A valine set on a helix among aspartates, a greasy spot in acidic surroundings, is the most distinctive residue of this site. The target is a DUF4936 family protein from Pseudomonadota, possibly a single domain of it, and the binder is a nanobody. All structures and binding outcomes here come from computation, and none has been measured.

Target sequence: MTDLYVYYRVARPRLTEARAAAAAVLDTMAASSGVTGTLHQRADDALTWMEVYRNIPDADPFLVTLDAAVDAAGLMACLDGERHVERFILCA

Starting nanobody: QVQLVESGGRLVQTGGSLRLSCAASGDTFSTIAMGWFRQAPGKEREFVAAIMRSDGSTYYADSVAGRFTISRDNAKNTVALQMNSLKPEDTAIYYCAAYVRVRTGGLTKYWGQGTQVTVSS

The two are predicted to dock like this:
């Protein structure tokens, strides 16, 4: 059982577009995988966002389909810098 | 490092078929999936299809679903894209991609150099 934390910085001129794109990514992943993600902003920087996906049964196909969803939504064009993906498991 | 070599791109007529192939070499141990992207003139590169190494599950862009089929030969470390019912809109450079897991748990992609597909009217 895996959790994903995905974070990036949004380019300010593209904020509205980025919000629509991120929402589309979350919707796609919920429909394809049944995993409902949540979108957060850093408390001290409203342009730094985090997508959180919890309880992923098989991370590898999830990561591949997530990459495809990001591409389809055009999210990368809205970002300032890289998109980071980190994989966590619950401590025993 | 993974090296990817595409082949099979050529000129075909509308309604025709074409099969692309991609051979992977080098450090393929961490490769969890392979796929195809394409870039048409003046457009951004877009996802076409992917196939998982583990169970052979496939994923397709809506624009090619039902017309294209991705397949993998595990023994040869190759992936193929069978393209049927080709349209002028499928004209693009097709890039093979390998999805490789990195230490943070995410993925990075390695790219081939691309193969040109041109679909004439």
């Amino acid at each position: 059982m895996t959790d994903l934390y995905v974070y990036y910085r949004v380019a300010r001129p593209r904020l509205t577009e980025a919000r629509a794109a991120a929402a589309a990514v979350l919707d796609t992943m919920a429909a394809s995988s049944g995993v409902t993600g949540t979108l957060h902003q850093r408390a001290d920087d409203a342009l730094t966002w985090m997508e959180v996906y919890r309880n992923i049964p098989d991370a590898d196909p999830f990561l591949v389909t997530l990459d495809a969803a990001v591409d389809a939504a055009g999210l990368m064009a809205c970002l300032d810098g890289e998109r980071h993906v980190e994989r966590f498991i619950l401590c025993a | 490092q993974v090296q990817l070599v595409e082949s099979g791109g050529r000129l075909v007529q509308t309604g025709g078929s074409l099969r692309l192939s991609c051979a992977a070499s080098g450090d393929t141990f961490s490769t969890i999936a392979m796929g195809w992207f394409r870039q048409a003139p003046g457009k951004e590169r877009e996802f076409v299809a992917a196939i998982m190494r583990s169970d052979g599950s496939t994923y397709y862009a809506d624009s090619v679903a039902g017309r294209f089929t991705i397949s993998r030969d595990n023994a040869k470390n190759t992936v193929a894209l069978q393209m049927n019912s080709l349209k002028p809109e499928d004209t693009a450079i097709y890039y093979c991609a390998a999805y490789v897991r990195v230490r943070t748990g995410g993925l990075t992609k390695y790219w081939g150099q691309g193969t040109q597909v041109t679909v004439s009217s």

Numbering runs sequentially along each chain, without an antibody scheme. That valine, target V64, meets binder M52, Y99 and L107. Binder R101 and K109 form salt bridges with target D60 and D67 respectively, and framework residues F37 and F47 rest on target D71. Binder T104 lies along the target strand running from V85 to R87. Every swap is made in the binder, on the best design so far, which at first is the starting nanobody.

Problem: What does L107V+K109Y do in CDR3?

Solution: Computed binding goes down sharply. L107 lay against target L63 and V64 while K109 paired with target D67, but the variant cannot be placed reliably. A shorter hydrophobic side chain and a missing charge are both plausible causes.

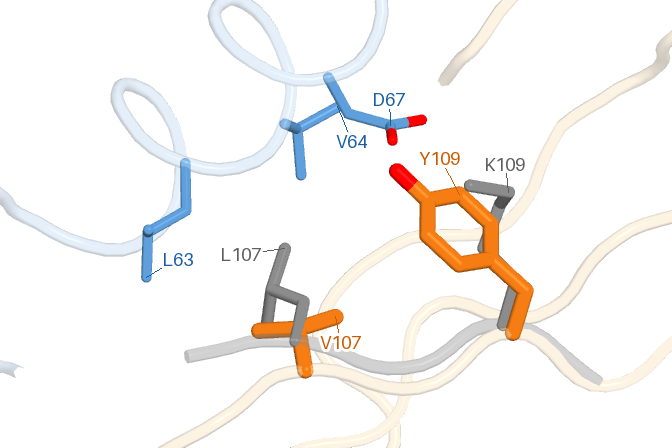
L107V+K109Y laid onto the earlier pose, with old side chains in gray, new ones in orange, and target L63, V64 and D67 in blue. In every panel, a dashed line is a polar contact in that particular model; the text goes by what most predictions agree on, which may be fewer bonds.

Problem: How does I32L, in CDR1, fare?

Solution: It gives a predicted loss. Leucine rests against target D60 just as isoleucine does, so the contacts do not explain the difference.

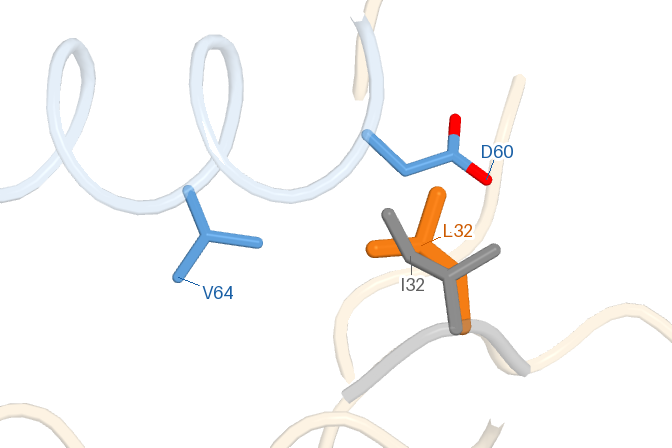
I32L beside target D60 and V64.

Problem: What follows from T104K+G105V in CDR3?

Solution: The pair is predicted to be strongly deleterious. T104 hydrogen-bonded to the backbone of target V85 and R87 and leaned on E86, whereas lysine only grazes E86. Position 105 trades faint contact with target L63 and R87 for faint contact with V85, and binder F47 loses its backbone hydrogen bond to target D71. The loop probably no longer fits along the strand.

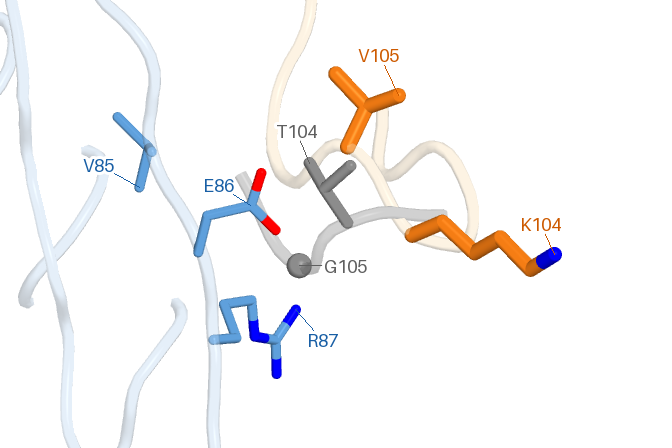
T104K+G105V beside target V85, E86 and R87.

Problem: What about M52S+T104Y, spanning CDR2 and CDR3?

Solution: This is a large predicted loss. Methionine covered target D60, P61 and V64, while the small, polar serine makes no lasting contact. Y104 keeps its hold on target E86 and R87 but lacks the hydrogen bond to V85. Elsewhere, binder Y99 loses its hydrogen bond to target D67, binder D55 nears the like-charged target D58, and binder Y59 reaches target V64. Neither swap can be blamed alone.

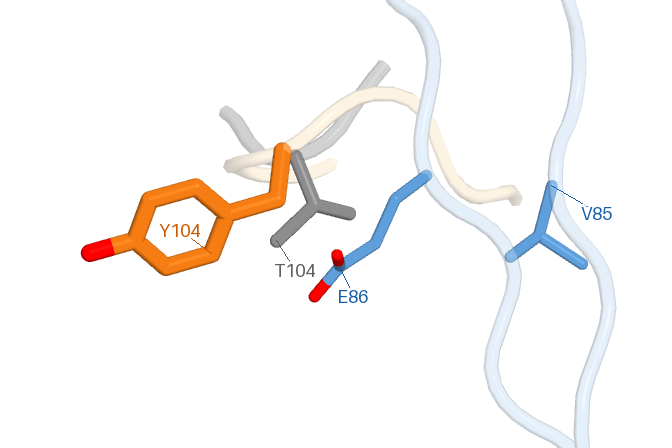
T104Y beside target V85 and E86.

Problem: How does M52N+K109N, placing asparagines in CDR2 and CDR3, turn out?

Solution: It is expected to reduce affinity greatly, and no trustworthy binding arrangement emerges. Asparagine is probably a poor substitute for methionine over the nonpolar target P61 and V64, and it cannot replace the salt bridge to target D67.

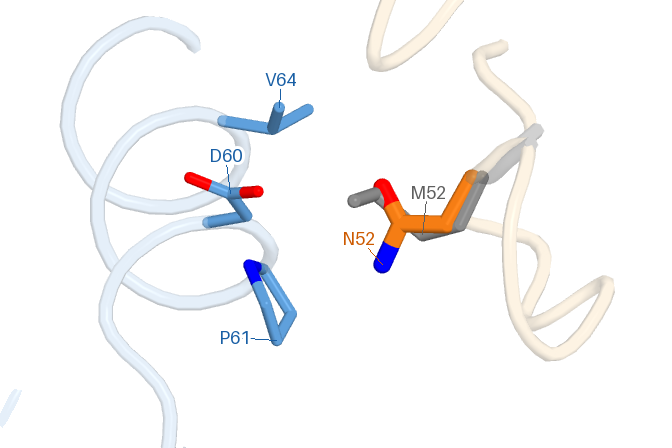
M52N laid onto the earlier pose, with target D60, P61 and V64.

Problem: What is the effect of I32N+Y99L, in CDR1 and CDR3?

Solution: Computed binding falls steeply, leaving the pose uncertain. I32 sat against target D60, and Y99 covered target V64 and D67 while hydrogen-bonding to the latter. Leucine has neither ring nor hydroxyl, though the swap at 32 may also contribute.

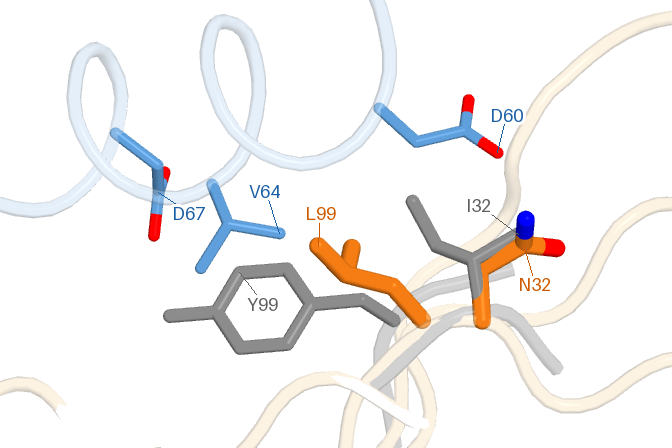
I32N+Y99L laid onto the earlier pose, with target D60, V64 and D67.

Problem: Where does Y59T+Y99E, in CDR2 and CDR3, lead?

Solution: It leads to a large predicted loss, with no dependable model of the complex. The rings that lay on target T65, V64 and D67 are gone. Glutamate would also bring negative charge next to target D67, a likely source of repulsion.

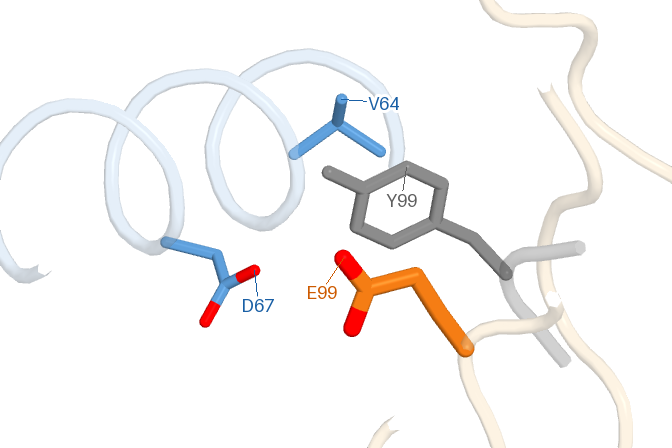
Y99E beside target V64 and D67.

Problem: What happens with R101A+G105T in CDR3?

Solution: Computed binding goes down. Alanine gives up the salt bridge to target D60 and merely brushes R87, while T105 brushes target V85. Hydrogen bonds vanish from binder Y99 to target D67 and from binder T104 to the strand. Removing arginine's charge from beside target R87 apparently does not compensate, nor does new packing of binder I32 on target V64.

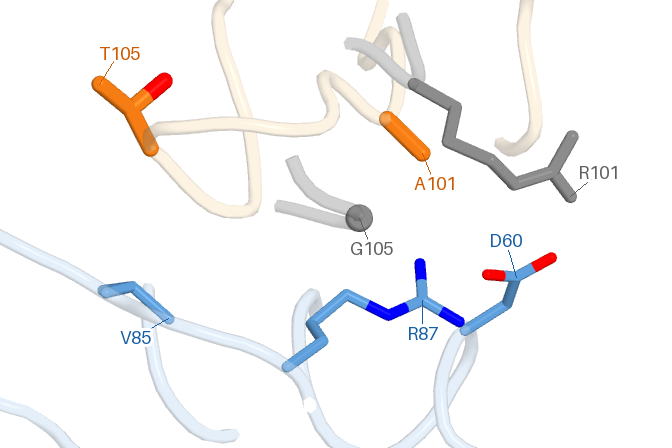
R101A+G105T, with the old binder laid onto the new pose, near target D60, V85 and R87.

Problem: How does CDR3 respond to G106R?

Solution: The swap is predicted to be deleterious. Glycine lightly touched target L63 and V85, and the much longer arginine only skims V85. Binder T104 loses its hydrogen bonds to the strand and binder L107 leaves target V64, suggesting that the added side chain displaces the loop.

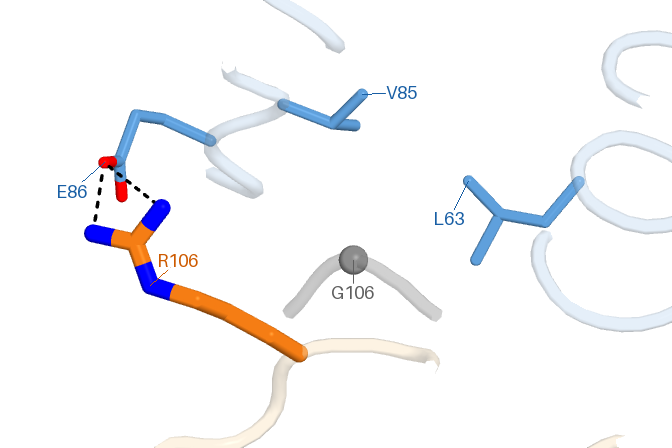
G106R beside target L63, V85 and E86.

Problem: What does a larger ring in CDR3, Y99W, bring?

Solution: It brings a predicted loss. Tryptophan keeps the packing on target V64 and D67 and the hydrogen bond to D67, and binder I32 and A33 now press on V64 too. Yet binder F47 and T104 lose hydrogen bonds to target D71 and V85 respectively. The extra bulk may shift the binder at a cost to the edges of the interface.

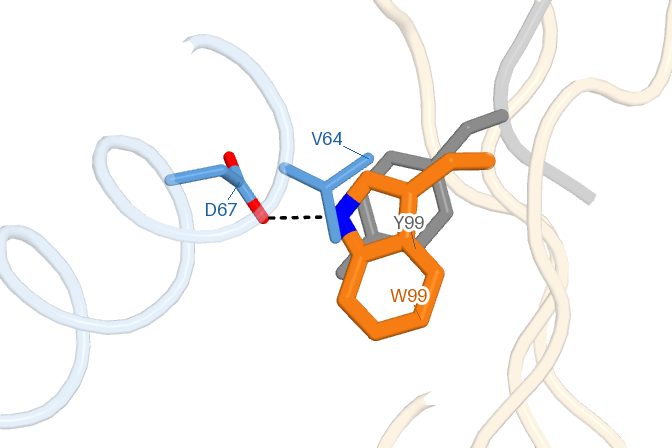
Y99W beside target V64 and D67.

Problem: How does A50M+Y99N, in CDR2 and CDR3, compare?

Solution: Computed binding drops a long way, and the binder finds no convincing placement. A50 only just reached target V64, so methionine may crowd that spot, while asparagine removes the ring that covered target V64 and D67.

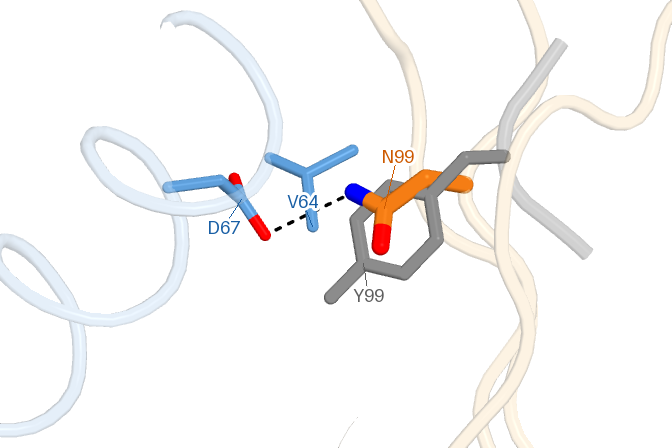
Y99N beside target V64 and D67.

Problem: What does M52L do in CDR2?

Solution: It is expected to reduce affinity. Leucine still covers target P61 and V64 but no longer packs against D60. Both side chains are hydrophobic, so shape appears to matter here as well.

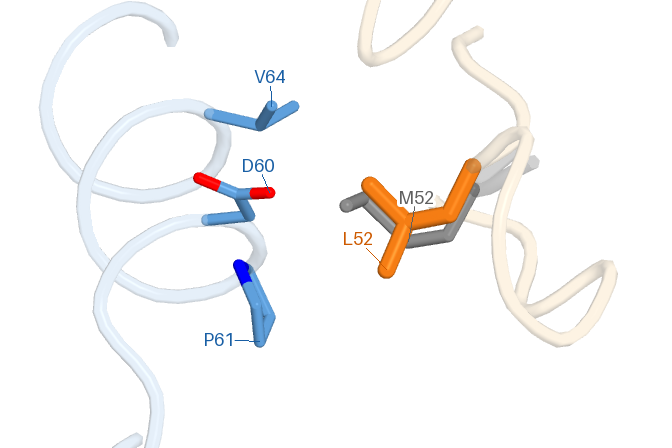
M52L beside target D60, P61 and V64.

Problem: What comes of A33Q in CDR1?

Solution: The result is a large predicted loss, without a reliable pose. Alanine sat at the very edge of contact with target V64. There is probably too little room there for a long, polar glutamine.

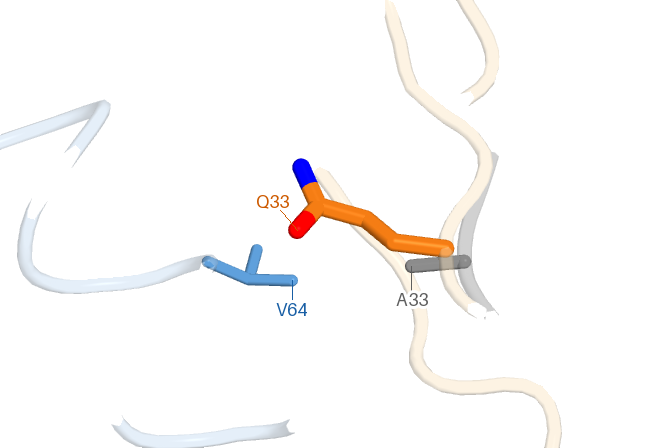
A33Q laid onto the earlier pose, with target V64.

Problem: What does adding a methyl group in CDR3 with G106A change?

Solution: Computed binding goes down. Alanine turns a faint contact with target V85 into real packing, but binder T104 loses its hydrogen bonds to the strand and binder K109 stops packing against target D67. Since arginine here breaks the same hydrogen bonds, the loop may need the small size or backbone freedom of glycine.

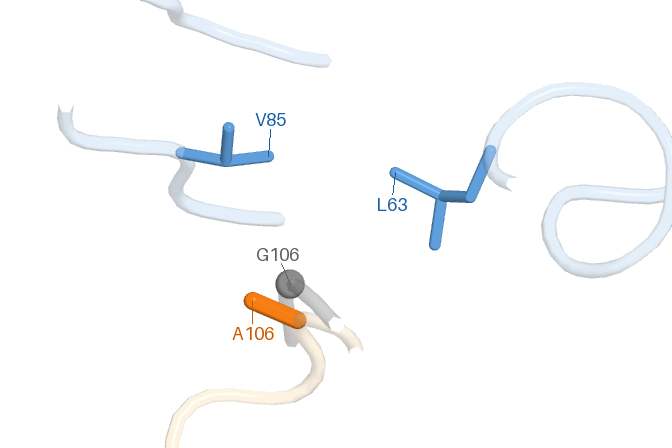
G106A beside target L63 and V85.

Problem: How does M52V+L107F, in CDR2 and CDR3, fare?

Solution: Computed binding goes up, and this variant becomes the best design so far. Valine keeps methionine's contacts with target D60, P61 and V64 using a shorter, stiffer side chain. F107 stays on target L63 and exchanges V64 for D67, where binder K109 stops packing but keeps its salt bridge. Binder D55 comes close to target D58. A snugger hydrophobic fit may explain the gain, but neither swap is tested alone.

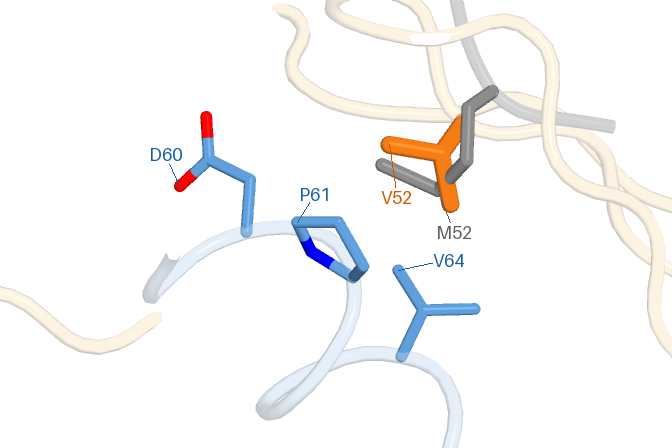
M52V beside target D60, P61 and V64.

Problem: With V52 and F107 carried forward, what does S54H+T104E do in CDR2 and CDR3?

Solution: It is predicted to be roughly neutral and is not kept. Serine only skimmed target D58, D60 and P61, whereas histidine hydrogen-bonds to D58 and rests on D60. Binder Y59 also gains target P61. E104 keeps the packing on target E86 and the backbone pairing with R87 but drops the hydrogen bond to V85, and binder Y99 drops its bond to target D67. Gains and losses seem to cancel.

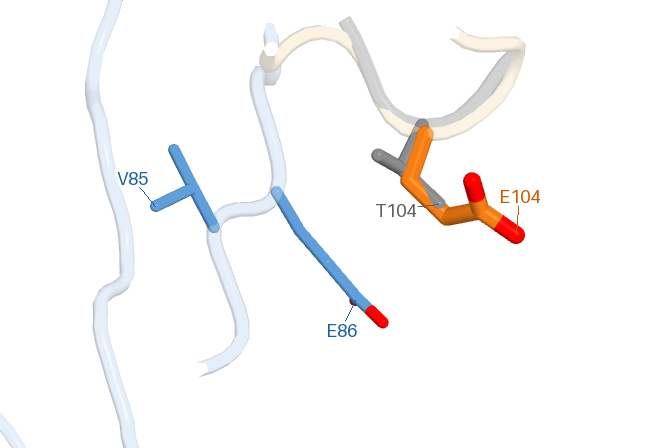
T104E beside target V85 and E86.

Problem: What is the outcome of Y99F+R101Y in CDR3?

Solution: It is predicted to be strongly deleterious, and the complex cannot be modelled with confidence. Phenylalanine lacks the hydroxyl that bonded to target D67, and tyrosine lacks the charge that paired with target D60. The acidic helix seems to want polar partners, though the two effects cannot be separated.

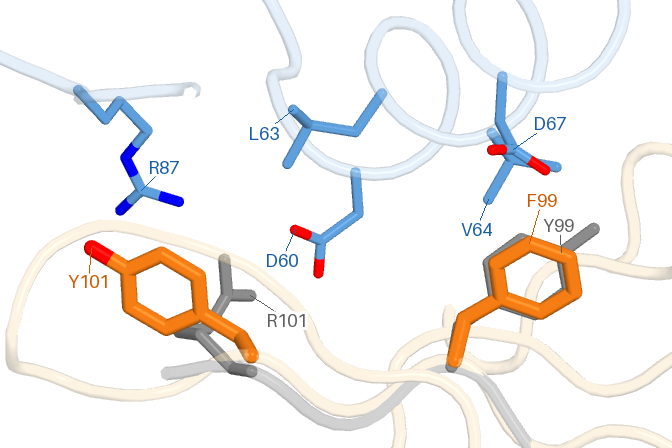
Y99F+R101Y laid onto the earlier pose, with target D60, L63, V64, D67 and R87.

Problem: What does a larger ring in CDR2, Y59W, bring?

Solution: It is expected to enhance affinity, and the variant becomes the best design so far. Tyrosine lay only on target T65, while tryptophan also reaches target S32 and A68. The broader ring presumably buries more helical surface, and this single swap earns the credit.

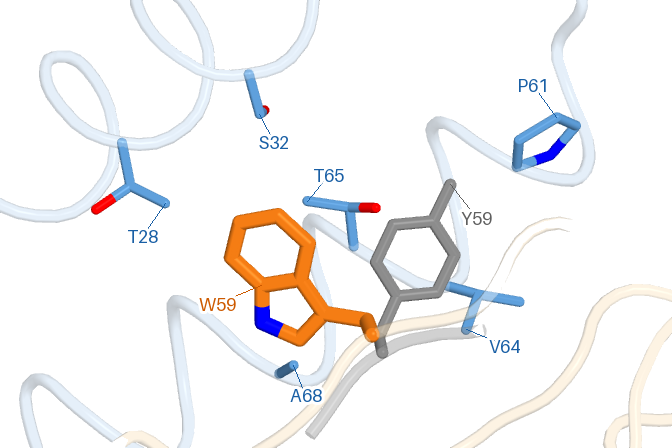
Y59W beside target T28, S32, P61, V64, T65 and A68.

Problem: With W59 also in place, how does D55Y in CDR2 turn out?

Solution: Computed binding goes down sharply, and the swap is dropped. Aspartate sat near target D58, an apparently unfavorable pairing of like charges, yet the tyrosine variant has no reliable pose. The contacts do not explain this; perhaps aspartate supports the shape of the loop, or the ring is too bulky.

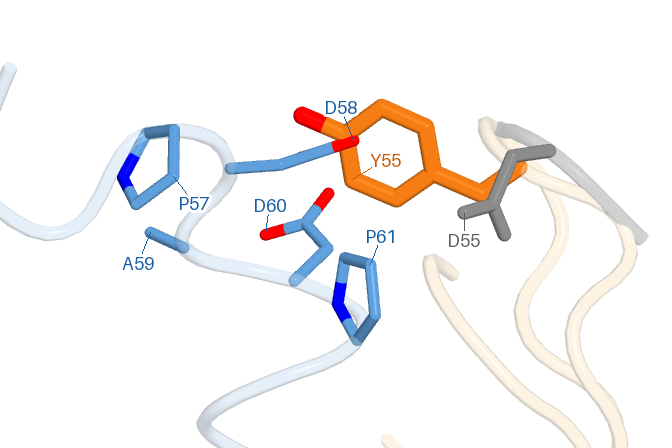
D55Y laid onto the earlier pose, with target P57, D58, A59, D60 and P61.

The overall best design carries M52V+Y59W+L107F. It shows a large predicted gain over the start, and its interface is modelled with confidence.

Final sequence: QVQLVESGGRLVQTGGSLRLSCAASGDTFSTIAMGWFRQAPGKEREFVAAIVRSDGSTWYADSVAGRFTISRDNAKNTVALQMNSLKPEDTAIYYCAAYVRVRTGGFTKYWGQGTQVTVSS

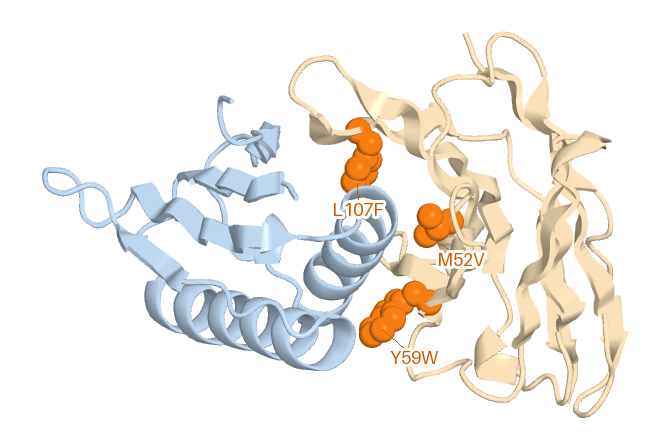
The whole final complex, with the target in pale blue, the binder in pale orange and the side chains that differ from the start as orange spheres.

The predictions favor a binder that covers the target helix around V64 with well-fitted hydrophobic side chains. That means valine at binder position 52 together with phenylalanine at 107, isoleucine at 32, and tryptophan at 59 to span target S32, T65 and A68, with framework F47 resting on target A68 and D71. They also favor polar partners for the aspartates: binder Y99 and K109 for target D67, and binder R101 for target D60. Along the target strand, they favor backbone pairing between binder position 104 and target R87, with threonine there and glycines retained at 105 and 106.

The predictions argue against glutamine at binder position 33, leucine at 32 or 52, a side chain at 106, and tyrosine in place of D55. Every variant that replaces Y99 or puts a small polar residue at 52 also loses computed binding, although most of these carry a second swap. Added bulk is favored where it reaches fresh target surface and leaves the existing hydrogen bonds intact.